Designing a minibinder against the glucose-specific EIIA component

A histidine flanked by hydrophobic side chains marks this site on the glucose-specific EIIA component of the phosphotransferase system of Enterobacteriaceae. Nothing here is tested at the bench: a model predicts every structure and every effect on binding.

Target: MKRLKTQTADFHLATLYAPVTGETLALEQVRDVIFSEKLVGVGIAIIPDVQDIINILAPADGIISSILPGNHAFFMQTDDGIEVLVHVGLNSVSLQGKGFSRMVNENQSVKKGQIILQVQSHVLAENNISLVTPVIITSPELYEVKVNTGGVQAGITALIHAHRI

Starting binder, 71 residues: MFRRRKFKSGASLFMEQDGDDIVVYIWDKNNKLIYEASAPLSLEQLKEIIEAYKESKSEKELIEGVEEIIQ

That histidine is the target's His87. Each variant mutates the binder and is compared with the working design, the best so far, which changes only when a variant beats it.

1. Phe2Ile + Arg3Ala alters the N-terminal loop, where Phe2 has no steady contact and Arg3 grazes target Gln77, Ser139 and Leu142. Predicted affinity declines from the starting design. Ile2 remains free and Ala3 brushes target Thr138. Binder Gln17 shifts from target Asn91 to Asp32 and Val33, and binder Arg5 gains a salt bridge to target Glu141. These contacts do not explain the decline.

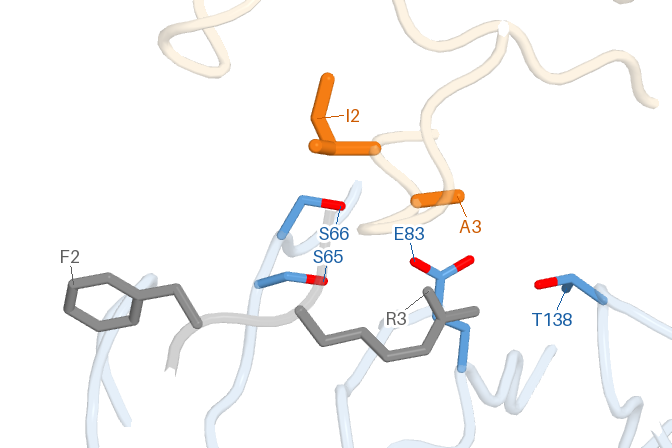
Arg3Ala and Phe2Ile near target Glu83 and Thr138, the old binder overlaid on the new pose, with old side chains gray, new ones orange and target residues blue. Here and below, any dashes link polar atoms that lie close in one sampled model; the text follows the consensus of the predictions, so the two can differ.

2. Gln17Ser + Leu46Met changes a first-strand residue resting on target Asn91 and a first-helix residue packed against target Ile34 and Leu39. As a result, predicted affinity increases, and this becomes the working design. Ser17 hydrogen-bonds to target Asp32, Met46 keeps the leucine's partners, and binder Arg5 pairs with target Glu141. A short hydroxyl side chain may suit the carboxylate, and flexible methionine the hydrophobic patch, but neither mutation is tested alone.

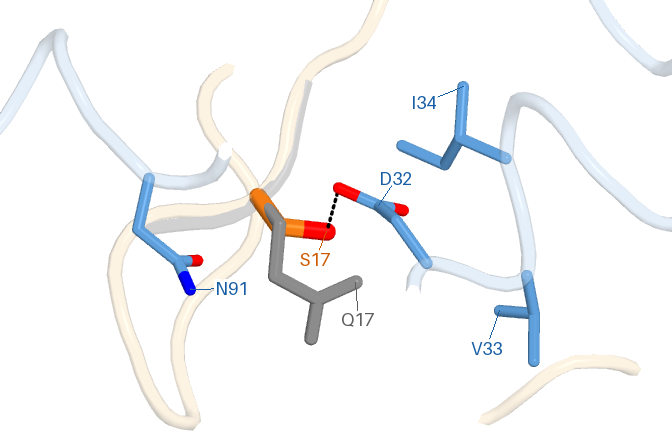
Gln17Ser with target Asp32, Val33, Ile34 and Asn91.

3. Phe14Ile + Glu16Lys changes the first strand. Phe14 lies against target Val40, Leu68, Phe75, Leu85 and His87, while Glu16 hydrogen-bonds to target His72 and His87 and packs against His72 and Val93. The variant is predicted to leave the binder far less able to bind. The model cannot place it reliably, so no new contacts can be read. Losing the aromatic ring and reversing the charge beside the histidines are both plausible causes.

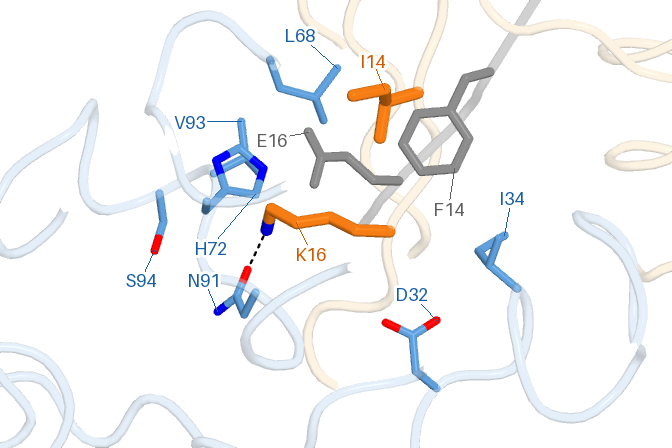
Glu16Lys and Phe14Ile with target Ile34, Leu68, His72 and Val93.

4. Phe14Leu + Met46Gln replaces the same ring, along with the methionine on target Ile34 and Leu39. The pair is a large predicted setback for binding. Leu14 reaches only target Leu68 and Phe75, and polar Gln46 just skims Ile34. Binder Val23 gains target Val93, but binder Ser17, Asp18 and Gly19 lose their holds on target Asp32, Val93 and Asn91. Poorer packing on both hydrophobic patches probably unsettles the strand.

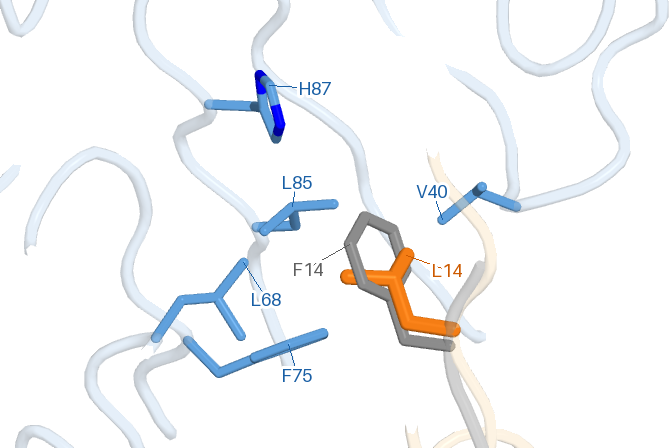
Phe14Leu with target Val40, Leu68, Phe75, Leu85 and His87.

5. Met15Tyr + Tyr25Val changes a first-strand residue that grazes target Ile34 and a second-strand ring lying on target Leu68 and Pro69. In predicted binding, the variant is about level with the working design. Tyr15 packs against target Ile34, Leu39 and Val40, while Val25 has no steady partner and binder Ile50 leaves target Leu39. Gains and losses may cancel.

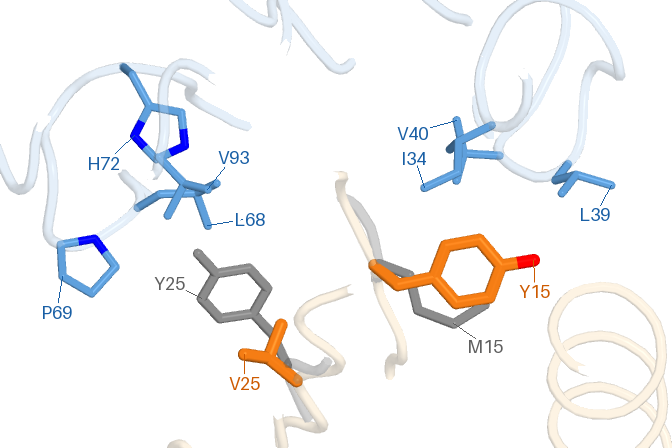
Met15Tyr and Tyr25Val with target Ile34, Leu39, Val40, Leu68 and Pro69.

6. Arg4Lys + Phe14Ala changes a loop arginine salt-bridged to target Glu83 and the ring beside target His87. Computed affinity declines. Lys4 only brushes target Gln77 and Glu83, and Ala14 retains only target Phe75. Lost hydrophobic packing is a likely cause. Yet the drop is smaller than in the variants carrying isoleucine or leucine here, so side-chain size cannot be the whole story, and the accompanying mutations may matter.

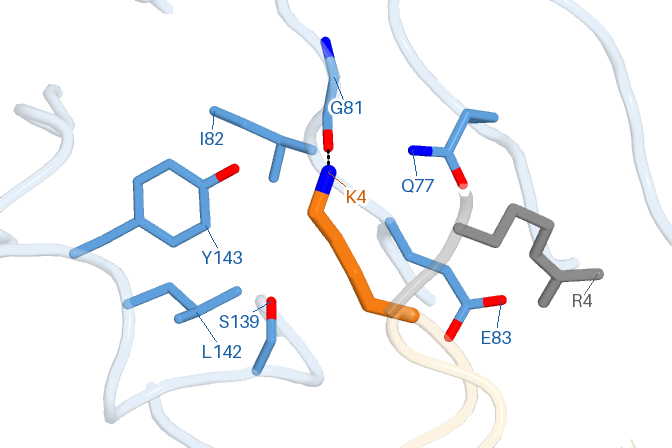
Arg4Lys near target Gln77 and Glu83, the old binder overlaid on the new pose.

7. Glu16Leu + Gly19Arg replaces the partner of the target histidines and a loop glycine whose backbone hydrogen-bonds to target Asn91. With these mutations, predicted affinity decreases sharply. Arg19 keeps the backbone bond, but Leu16 touches only target Val93. Binder Phe14 loses target His87, and the binder's Arg4 salt bridge and Tyr25 contact with target Pro69 also go. Leucine cannot hydrogen-bond to histidine through its side chain, making it the likelier cause.

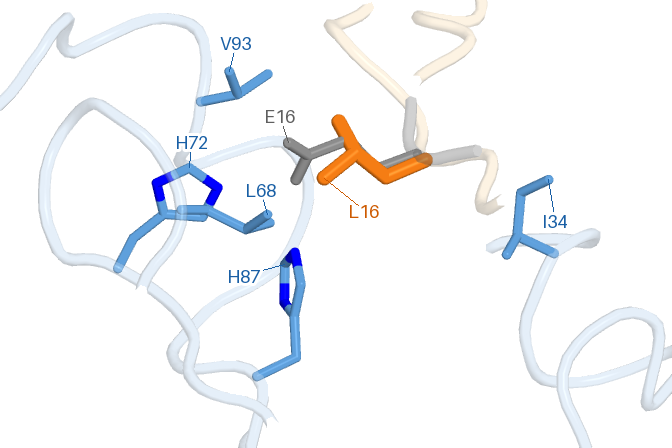
Glu16Leu with target His72, His87 and Val93.

8. Phe2Asp + Ile50Phe alters a loop residue with no steady partner and a first-helix residue packed on target Leu39. The binder is expected to remain about as able to bind. Asp2 grazes target Gln77, Phe50 only skims Leu39, and binder Tyr25 loses target Pro69. The larger ring apparently adds nothing useful.

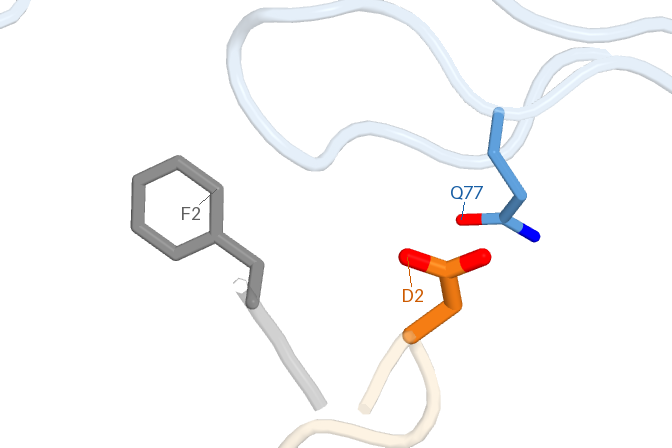
Phe2Asp near target Gln77, the old binder overlaid on the new pose.

9. Leu33Gly + Leu43Lys replaces a loop leucine lightly touching target Pro69 and a helix leucine lightly touching target Leu39. The change is predicted to be neutral for binding. Gly33 makes no steady contact, and Lys43 forms a salt bridge with target Glu37, while binder Arg4 and Arg5 lose theirs. Exchanging ion pairs at the rim may matter little because water competes for them.

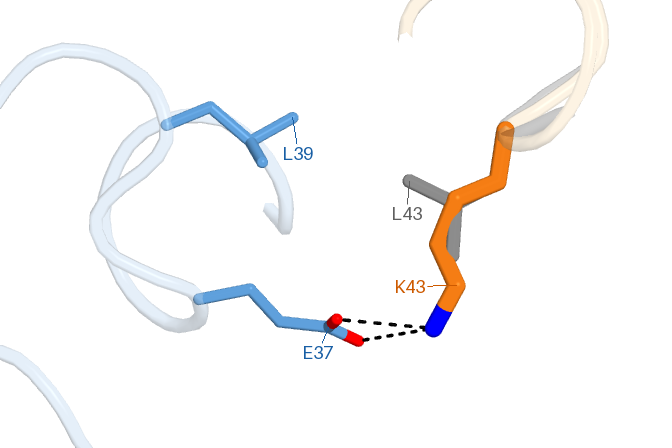
Leu43Lys with target Glu37 and Leu39.

10. Arg5Glu + Met15Leu changes the loop partner of target Glu141 and the methionine grazing target Ile34. The variant's modelled binding is much like the working design's. Glu5 has no steady contact, and Leu15 brushes target Ile34 and Val40. Binder Arg4 loses its salt bridge and Tyr25 loses target Pro69, but binder Lys6 takes over at target Glu141. The loop's basic residues seem able to substitute for one another.

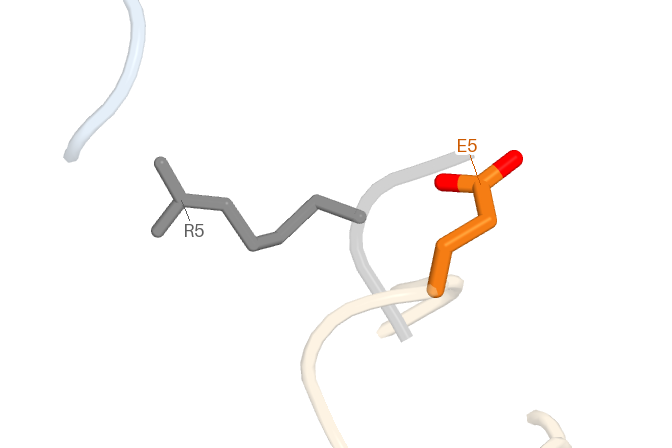
Arg5Glu, the old binder overlaid on the new pose, with no target residue near enough to draw.

11. Gly10Ile + Asp18Ser changes a loop glycine without steady contacts and a strand aspartate resting on target Val93 and Ser94. Predicted affinity shows no real departure from the working design. Ile10 finds no partner, and Ser18 lightly touches target Asn91, Val93 and Ser94. The binder's Arg4 and Arg5 salt bridges disappear, suggesting that they are dispensable.

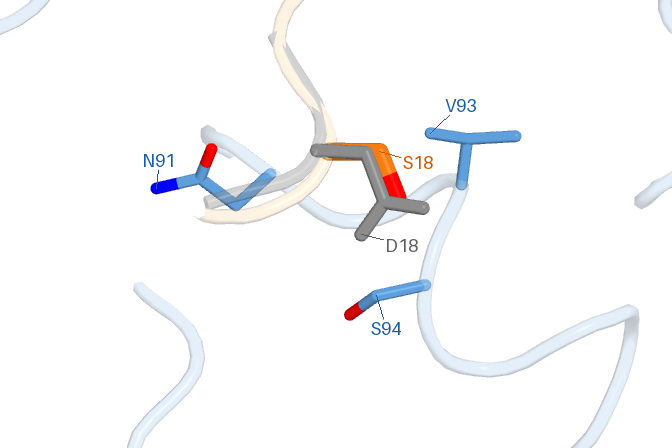
Asp18Ser with target Asn91, Val93 and Ser94.

12. Arg4Ser + Asp18Asn replaces the arginine paired with target Glu83 and the aspartate on target Val93 and Ser94. Under these mutations, computed affinity holds. Ser4 makes a backbone hydrogen bond with target Glu83 and hydrogen-bonds to target Thr138 and Ser139, while binder Arg3 assumes the salt bridge. Asn18 packs as aspartate did, so that position seems not to need a charge.

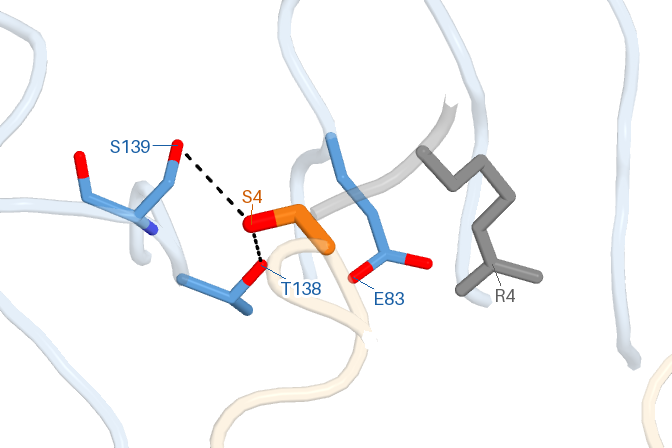
Arg4Ser with target Glu83, Thr138 and Ser139, the old binder overlaid on the new pose.

13. Arg5Thr + Tyr25Arg removes the partner of target Glu141 and the ring on target Leu68 and Pro69. The binder is predicted to bind about as well as before. Thr5 has no steady contact and Arg25 merely grazes target Val93. Binder Arg4 loses its salt bridge, and Glu16 loses its packing on target His72 but keeps its hydrogen bonds. Together with variant 5, this suggests that Tyr25 is optional.

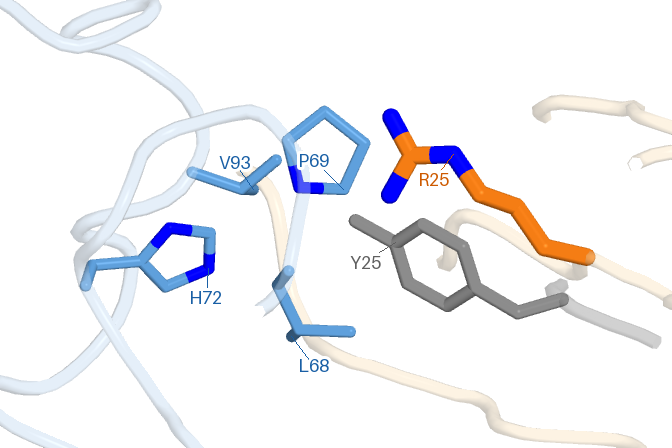
Tyr25Arg with target Leu68, Pro69, His72 and Val93.

14. Ser12Gly + Glu36Ile changes a first-strand serine with no steady contact and a third-strand glutamate grazing target Pro69. The pair is a predicted improvement for binding and becomes the working design. Gly12 remains free and Ile36 still only grazes Pro69. Binder Leu33 now packs on that proline, while the Arg4 and Arg5 salt bridges vanish. Isoleucine favors strands and may help settle this hydrophobic edge, but the contacts give only a partial explanation and neither mutation is isolated.

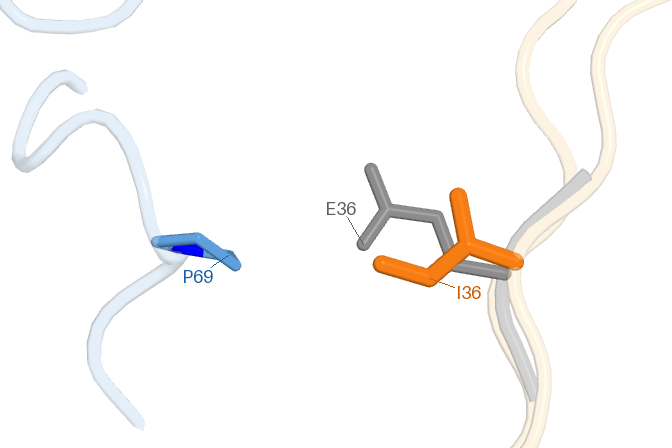
Glu36Ile with target Pro69.

15. Asn31Ser + Gln45Lys changes a loop asparagine that hydrogen-bonds to target Ser66 and the backbone of Ser65, plus a helix glutamine without steady contacts. The variant is predicted to be a much weaker binder than the working design. Ser31 only brushes those serines, and Lys45 has no partner. Binder Ser17 trades target Asp32 for a backbone bond with Asn91, and binder Asp18 and Gly19 lose target Val93 and Asn91. Serine may be too short to replace the amide, letting the binder shift.

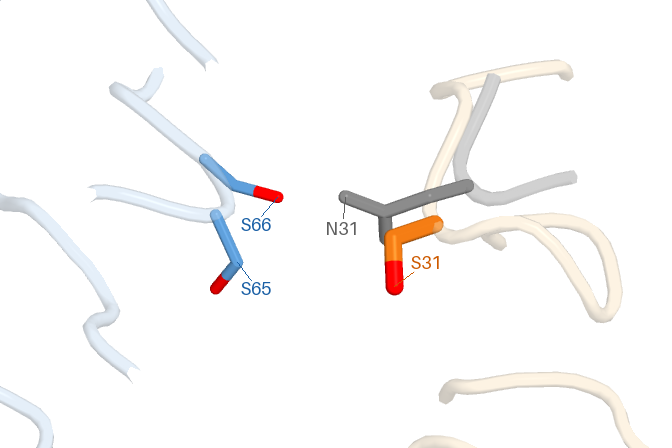
Asn31Ser with target Ser65 and Ser66.

16. Arg3Tyr + Glu16Ala replaces a loop arginine grazing target Glu83 and the glutamate bonded to target His72 and His87. Predicted affinity falls far below the working design's. Tyr3 packs on target Ser139 and Glu141 and hydrogen-bonds to the latter, but Ala16 has no steady contact and binder Asn31 loses its bond to target Ser66. New rim contacts apparently cannot make up for the missing carboxylate.

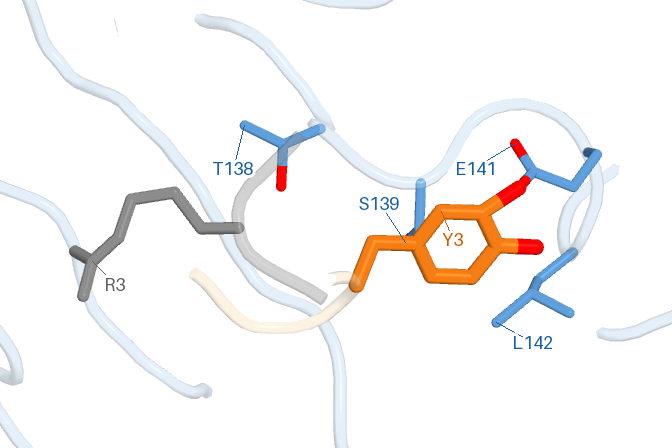
Arg3Tyr with target Thr138, Ser139, Glu141 and Leu142.

17. Ser38Ala + Gly65Ala changes third-strand and second-helix residues, neither in steady contact with the target. Modelled affinity holds. Both alanines also lack steady contacts, which probably accounts for the tolerance. Elsewhere, binder Arg3 pairs with target Glu83, Ser17 switches from target Asp32 to Asn91, and Asp18 leaves target Val93.

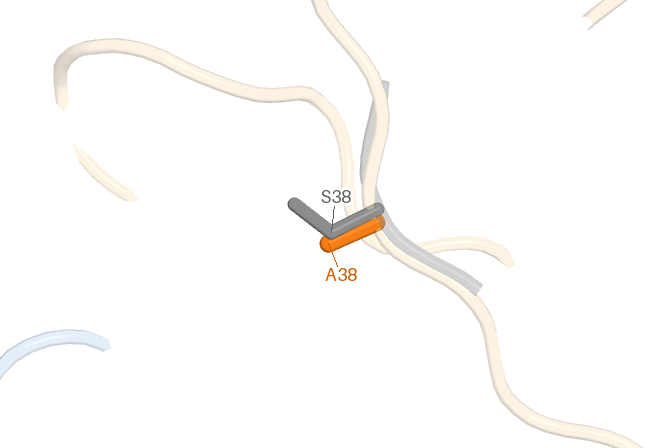
Ser38Ala, with no target residue near enough to draw.

The best design is variant 14, carrying Gln17Ser + Leu46Met and Ser12Gly + Glu36Ile. It is predicted to bind better than the starting binder, and its interface is modelled with confidence.

Final binder: MFRRRKFKSGAGLFMESDGDDIVVYIWDKNNKLIYIASAPLSLEQMKEIIEAYKESKSEKELIEGVEEIIQ

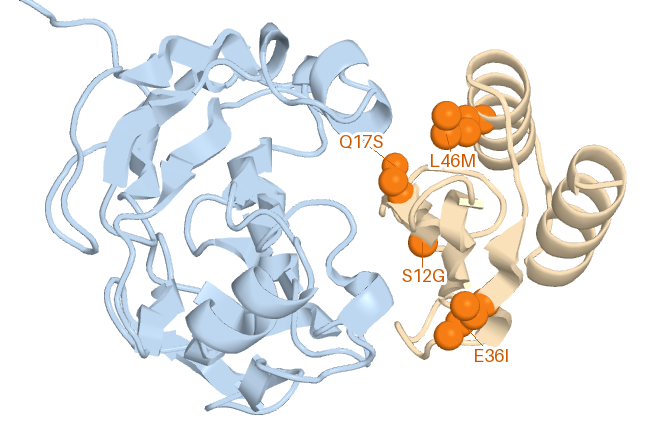
The final complex, with the target pale blue, the binder pale orange and side chains that differ from the start as orange spheres.

The predictions favor an aromatic ring at binder position 14, covering target Val40, Leu68, Phe75, Leu85 and His87, and a glutamate at 16, hydrogen-bonded to target His72 and His87. Every variant replacing either fares worse, although each carries a second mutation. With the same caution, they favor asparagine at binder position 31 for target Ser65 and Ser66, and a hydrophobic side chain at 46 for target Ile34 and Leu39. Binder Ser17 beside target Asp32, Gly12, and Ile36 near target Pro69 come from the improving pairs.

Binder positions 18 and 25 tolerate change, and extra salt bridges to the target's acidic rim bring no clear predicted gain. The changes to avoid are a smaller aliphatic residue at binder position 14, a basic or nonpolar one at 16, and probably a shorter side chain at 31 or a polar one at 46.